Changing a nanobody against a KTSC domain protein, round by round

The target is a KTSC domain-containing protein from Sphingomonadaceae.

Target sequence: MIDRIGYDDDTGILSISFRDSGKYLYHEVPAVIFEAFCQALSAGTFFNERIKDRFRCVRDPERRRFGPNA

Starting nanobody, numbered sequentially rather than by an antibody scheme: EVQLVESGGGLVQPGGSLTLSCAASGFSIKNKRMAWYRQAPGKKRELVAGILNEGNIEYMDSVKGRFTISRDNAKNSVYLQMNSLRAEDTAVYYCATMLAYLDPETGLRIAEFLWGQGTLVTVSS

Structure prediction before any mutation:
Amino acid sequence: MIDRIGYDDDTGILSISFRDSGKYLYHEVPAVIFEAFCQALSAGTFFNERIKDRFRCVRDPERRRFGPNA
Amino acid sequence: EVQLVESGGGLVQPGGSLTLSCAASGFSIKNKRMAWYRQAPGKKRELVAGILNEGNIEYMDSVKGRFTISRDNAKNSVYLQMNSLRAEDTAVYYCATMLAYLDPETGLRIAEFLWGQGTLVTVSS
Repeated sequence: MIDRIGYDDDTGILSISFRDSGKYLYHEVPAVIFEAFCQALSAGTFFNERIKDRFRCVRDPERRRFGPNA
Repeated sequence: EVQLVESGGGLVQPGGSLTLSCAASGFSIKNKRMAWYRQAPGKKRELVAGILNEGNIEYMDSVKGRFTISRDNAKNSVYLQMNSLRAEDTAVYYCATMLAYLDPETGLRIAEFLWGQGTLVTVSS
């Protein structure tokens, strides 16, 4: 389930935060795709049909925060 | 502060009807996609209906012809008319939208889901 999305207009990088899977970065994403994503009736359906397998994807290296615990 | 508040849930017999309401505060629903989701016990939350405007409405297959989503921008509210209710329609119903903003620290355009607290609909004999 998608919790939030972010878009960098300068780099064309679309970030997607999944509730259970962490954060992924999609490269070379046109701004119109982000704008359409925000308007989609189903974010999950939009992702599967328009984003997944259409843009190069890498996992965000800062996806986890954990400290040394006591 | 932005919020969505659902109301109108309750206990109803099979074949009955209910109208759910969702009042938005802290932002305008005008030109925003609004949606109803539901979550039955032990199941994942699923999209029931979405509306951008009168010509752009979507329903899940199992509710088509029985449920009607509508909006009233002047009252900043969204509605779900539920007719011919069935036991499988029993769930907590949530109003939702995606809110977009500019993050001043990163310069990124952000969109996040905003959820209401939910209203329980129970369809039982």

All structures here, and the effect of every change on binding, are computed predictions rather than measurements.

The first round changes Phe113 in the nanobody's CDR3 loop to leucine. What Phe113Leu does to predicted binding, relative to the starting design, is reduce it. Both residues make a backbone hydrogen bond with target Asp3, but only phenylalanine also rests against target Ala43, so the smaller side chain probably leaves that surface uncovered. The starting design remains the incumbent, the best design so far.

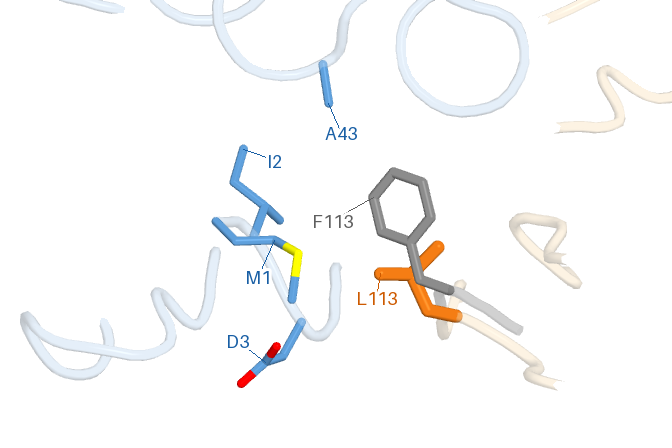
Phe113Leu, with the old side chain in gray, the new one in orange, and target Met1, Ile2, Asp3 and Ala43 in blue. Each close-up shows one of several predicted models, with close polar atoms joined by dashes; the text goes by what most predictions agree on, which may be fewer bonds.

Round two pairs Ala111Lys with Glu112His in CDR3. For this variant, the predicted affinity declines sharply. In the incumbent, Ala111 lies against target Ile5 and bonds to its backbone, while Glu112 forms a salt bridge with target Arg4. The variant cannot be placed reliably on the target. Pushing a charge against a hydrophobic surface and removing a salt bridge could each be to blame, and both changes are dropped.

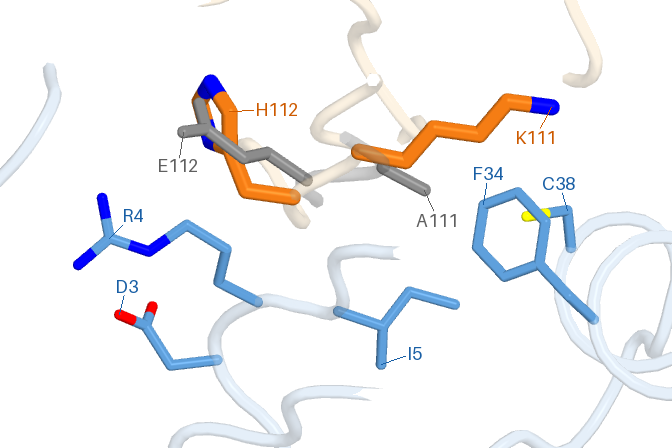
Ala111Lys and Glu112His, with target Asp3, Arg4, Ile5, Phe34 and Cys38.

Round three moves to CDR2. With Leu52Gln and Glu58Gln in place, modelled binding is about the same as for the incumbent. Leu52 only grazes target Gln39 and Leu41, whereas Gln52 hydrogen bonds to the backbone of the first and leans on the second. Position 58 touches target Leu41 either way. The added contacts bring no evident net gain, so the incumbent stays.

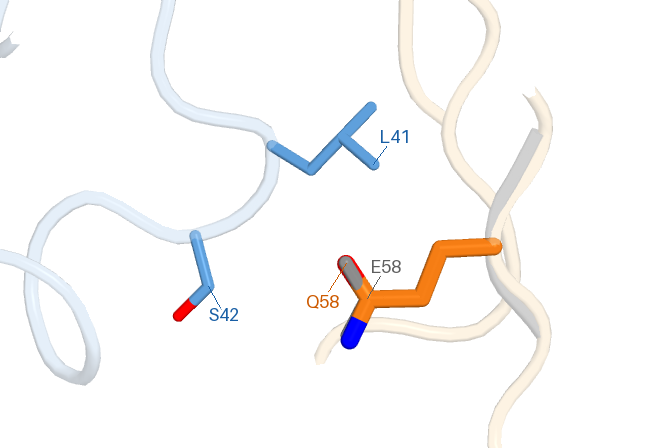
Glu58Gln, with target Leu41 and Ser42.

In round four, the binder with Arg109Thr in CDR3 is predicted to be a far weaker hit than the incumbent. Arg109 pairs its backbone with target Tyr7, lies along target Phe34, and forms salt bridges with target Asp9 and Glu35. The variant has no dependable bound structure, but a short, neutral threonine presumably cannot replace arginine's reach and charge between the acids. Arginine is retained.

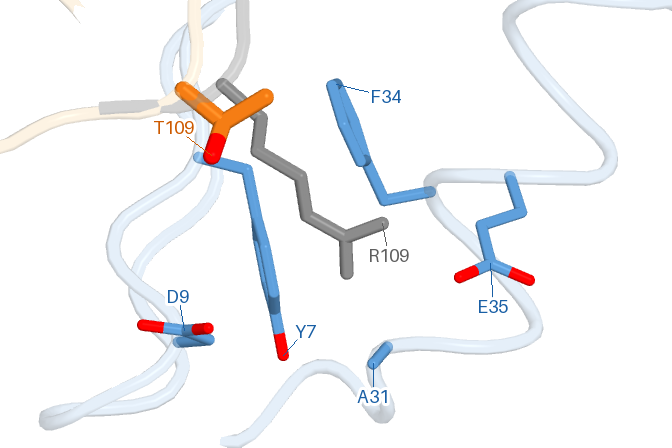
Arg109Thr, with target Tyr7, Asp9, Phe34 and Glu35.

Round five combines Ile110Leu and Glu112Gln in CDR3. What this pair does to computed binding is weaken it. Ile110 sits against target Arg4, while Leu110 meets target Phe66 instead. Gln112 still touches Arg4 but offers a hydrogen bond in place of the salt bridge, and binder Leu108 loses contact with target Tyr7. A looser hold on Arg4 is a plausible cause, to which either change could contribute. Neither is kept.

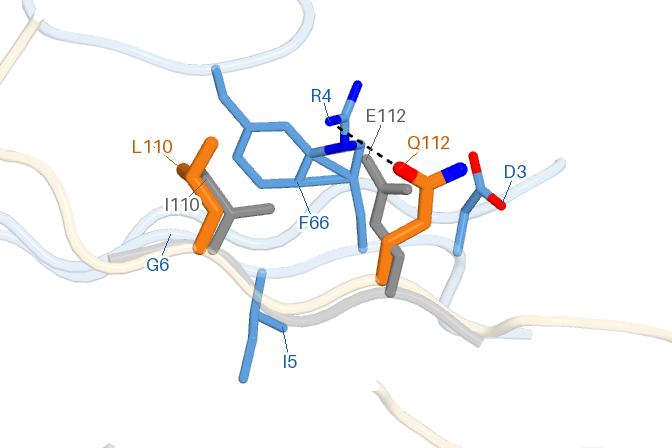
Ile110Leu and Glu112Gln, with target Asp3, Arg4, Ile5, Gly6 and Phe66.

Round six tries Ala100Leu in CDR3. For this variant, the predicted affinity improves. Alanine makes no consistent contact with the target, but leucine reaches Cys38 on a target helix. The longer nonpolar side chain appears to cover hydrophobic surface that alanine leaves open, without giving up an existing interaction. Ala100Leu is carried forward in the new incumbent.

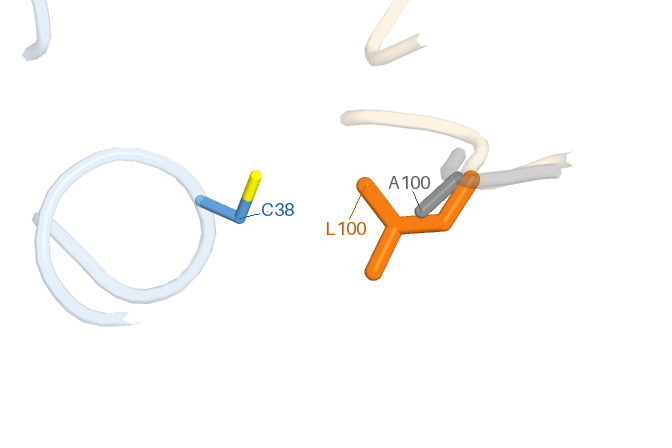
Ala100Leu, with target Cys38.

Round seven makes the CDR3 changes Tyr101Asp and Thr106Gln. With both in place, binding is expected to be much weaker than for the incumbent. Tyr101 merely brushes target Arg4, Thr106 has no stable partner, and the variant's position on the target is uncertain. The contacts do not explain so large a loss, though an effect on loop shape is possible. Both changes are discarded.

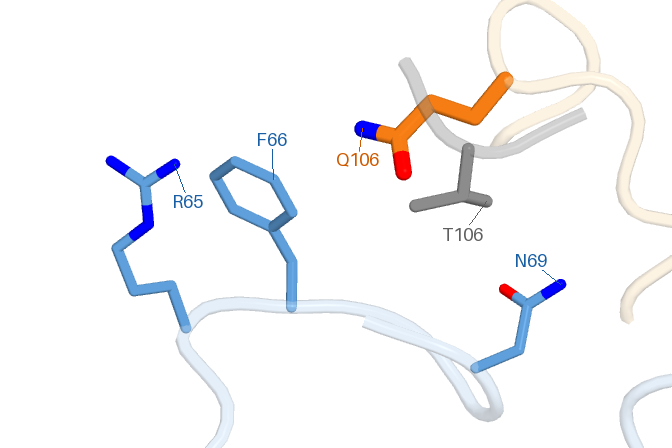
Thr106Gln, with target Arg65, Phe66 and Asn69.

In round eight, the binder with Arg109Leu and Phe113Leu is modelled as a far weaker hit than the incumbent. No trustworthy complex emerges. Leucine cannot reproduce the salt bridges from Arg109 to target Asp9 and Glu35, and the Phe113 ring that lies against target Asp3 and Ala43 is also gone. Earlier rounds suggest that both losses could matter. The incumbent is unchanged.

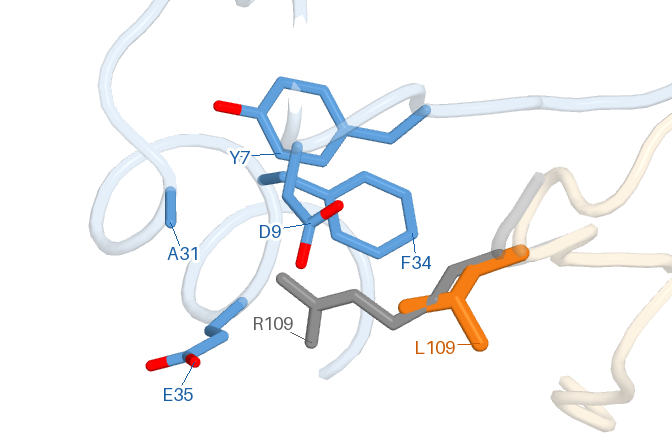
Arg109Leu, with target Tyr7, Asp9, Phe34 and Glu35.

Round nine tests Arg33Trp in CDR1. What it does to predicted binding is essentially nothing. Like arginine, tryptophan hydrogen bonds to the backbone of target Gln39 and touches target Gln39 and Leu41, although contact with target Ala40 lapses. A positive charge therefore seems dispensable at this position. The change is not adopted.

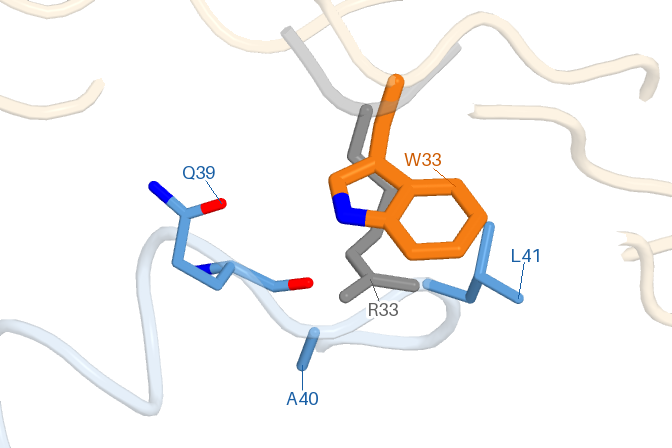
Arg33Trp, with target Gln39, Ala40 and Leu41.

Round ten brings Leu100Ile together with Thr106Leu in CDR3. For this variant, the computed affinity declines. Isoleucine meets target Cys38 just as leucine does, and position 106 has no lasting target contact before or after, so the contacts offer no explanation. Isoleucine branches closer to the backbone and might suit the loop less well, but its effect cannot be separated from that of Thr106Leu. Both are set aside.

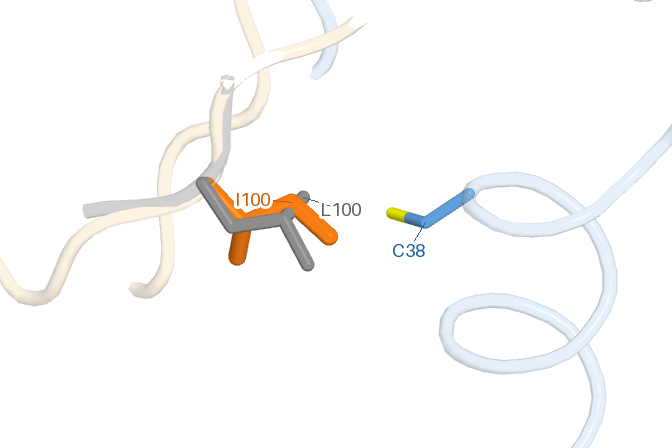
Leu100Ile, with target Cys38.

Round eleven joins Leu100Ile to Arg109Asn. With these in place, predicted binding is far weaker than for the incumbent. Ile100 still touches target Cys38, and Asn109 preserves both the backbone bond with target Tyr7 and the contact with target Phe34. Binder Ala111 even gains a contact with Phe34. What disappears is the pairing with target Asp9 and Glu35, which points to the lost charge, although Leu100Ile may share the cost. The incumbent stands.

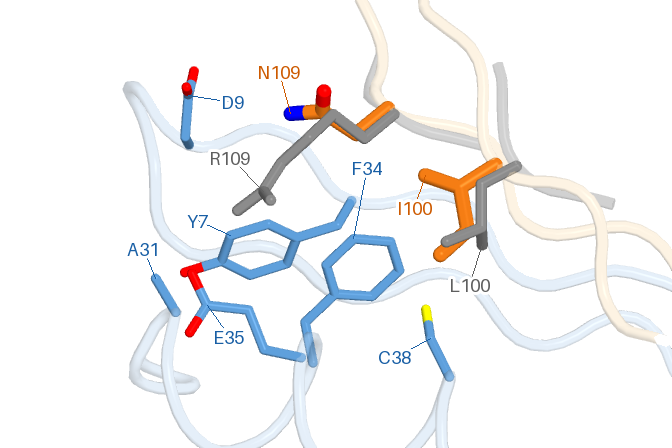
Arg109Asn and Leu100Ile, with target Tyr7, Asp9, Phe34, Glu35 and Cys38.

In round twelve, the binder with the CDR3 changes Met98Gly and Arg109Met is predicted to be a much weaker hit than the incumbent. Its bound arrangement is too uncertain to read. Glycine has no side chain to replace the contact between Met98 and target Cys38, and methionine at 109 offers length but no charge for the target's acids. Either could hurt, and neither is kept.

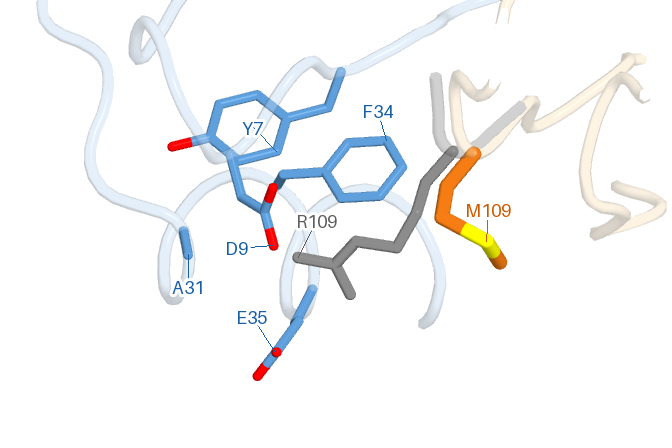
Arg109Met, with target Tyr7, Asp9, Phe34 and Glu35.

Round thirteen combines Arg33Leu in CDR1 with Ala111Leu in CDR3. What the pair does to modelled binding is improve it. Leu33 retains contact with target Leu41 but gives up target Gln39 and Ala40, including the hydrogen bond. In the incumbent, Ala111 offers only its backbone bond to target Ile5. Leu111 keeps that bond and settles against target Ile5, Phe34 and Cys38. Nearby, binder Leu100 gains target Phe34, while binder Met98 loses target Cys38.

Filling the hydrophobic space between the target's strand and helix is the likeliest explanation, and would fit the poor showing of the variant with charged Lys111. Neither change is tested alone, however. Both pass into the new incumbent.

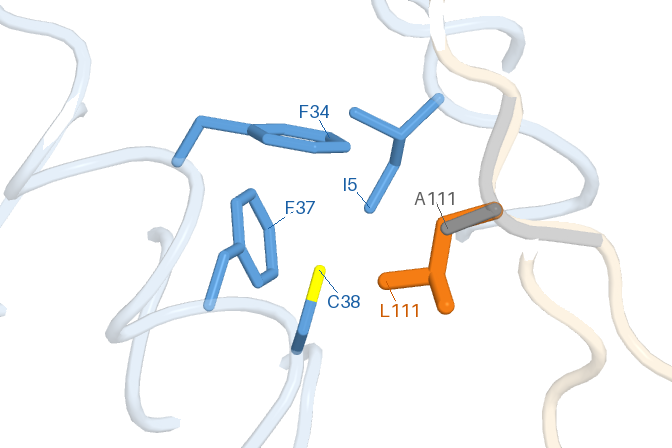
Ala111Leu, with target Ile5, Phe34, Phe37 and Cys38.

Round fourteen makes Leu108His and Glu112Gly in CDR3. For this variant, the expected affinity declines. His108 maintains leucine's contacts with target Tyr7 and Asp8 and adds a hydrogen bond to Asp8. Glu112 lies against target Arg4, whereas Gly112 scarcely reaches it or neighboring Asp3. Lost side-chain contact and a more flexible backbone may outweigh the new bond, though histidine could carry a cost of its own. The pair is dropped.

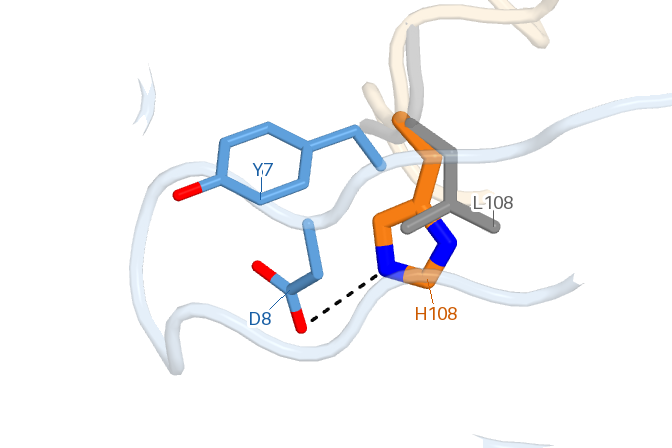
Leu108His, with target Tyr7 and Asp8.

Round fifteen pairs Leu33Pro in CDR1 with Phe113Leu in CDR3. With both in place, predicted binding is stronger than for the incumbent. Where Leu33 touches only target Leu41, the proline ring fits against target Gln39, Ala40 and Leu41. Leu113 keeps phenylalanine's contact with target Ile2 and restores the backbone bond with target Asp3, which the incumbent lacks. Binder Met98 gains target Ala40 and binder Leu111 gains target Phe37, while binder Glu58 lets go of target Leu41.

Phe113Leu alone is unfavorable in round one, where it costs a contact with target Ala43, but by now phenylalanine no longer makes that contact. Leucine may suit the altered interface, or proline may more than cover its cost. Both changes are carried forward.

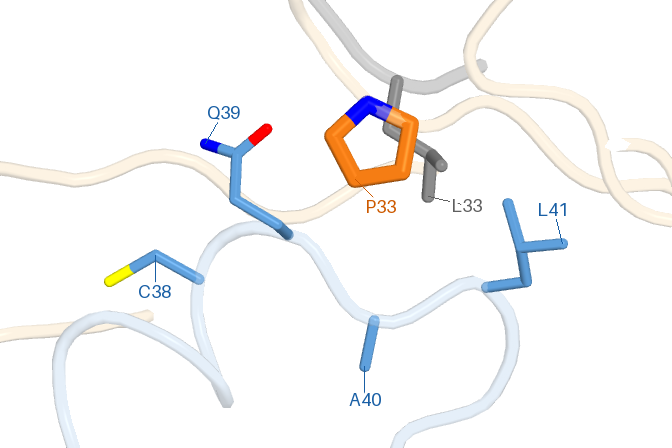
Leu33Pro, with target Cys38, Gln39, Ala40 and Leu41.

In round sixteen, the binder with Asn53Ala in CDR2 and Gly107Arg in CDR3 is predicted to be a hit comparable to the incumbent. Neither original residue engages the target consistently. Ala53 only skims target Gln39, and Arg107 finds no regular partner. Around target Leu41, binder Tyr37 gains a hydrogen bond to the backbone and binder Leu52 and Glu58 make contact, while Pro33 loses it. This reshuffling yields no clear benefit, and the incumbent stays.

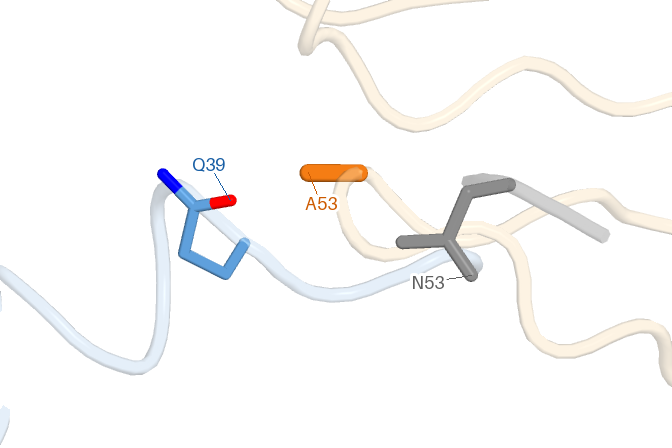
Asn53Ala, with target Gln39 and the old binder overlaid on the new pose.

The best design overall comes from round fifteen and is predicted to bind far better than the start, with a confidently modelled interface. Relative to the starting nanobody, it carries Arg33Pro, Ala100Leu, Ala111Leu and Phe113Leu.

Final sequence: EVQLVESGGGLVQPGGSLTLSCAASGFSIKNKPMAWYRQAPGKKRELVAGILNEGNIEYMDSVKGRFTISRDNAKNSVYLQMNSLRAEDTAVYYCATMLLYLDPETGLRILELLWGQGTLVTVSS

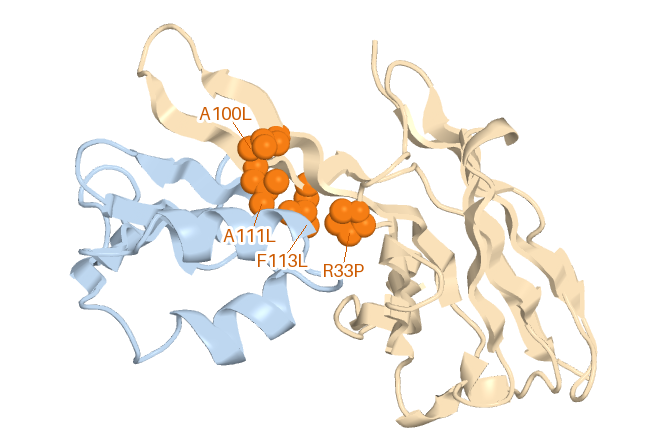
The whole final complex, with the target in pale blue, the binder in pale orange, and side chains that differ from the start as orange spheres.

Against this target, the predictions favor a CDR3 that runs alongside the target's strand, with the backbones of binder residues 109, 111 and 113 bonding to target Tyr7, Ile5 and Asp3. They favor arginine at 109, facing target Asp9 and Glu35, since every variant that replaces it fares far worse. Glutamate at 112, facing target Arg4, also looks worth keeping, although it is only ever replaced alongside another change. Binder Leu108 and Ile110 add nonpolar contact along the same strand.

The predicted gains come with nonpolar side chains. Leucine at 100, the only gain isolated by a single change, covers target Phe34 and Cys38 in the final design, and leucine at 111 reaches these as well as target Ile5 and Phe37. Position 33 appears to need no charge, and proline there fits target Gln39 through Leu41. Leucine at 113 is supported only in the company of the other retained changes.

The predictions argue against neutralizing position 109 and, less directly, against lysine at 111, removing the acid at 112, or assuming that isoleucine can stand in for Leu100. They also counsel care with loop residues such as Tyr101 and Thr106 that seem to contribute little contact, and they show no net reward for the CDR2 changes tried.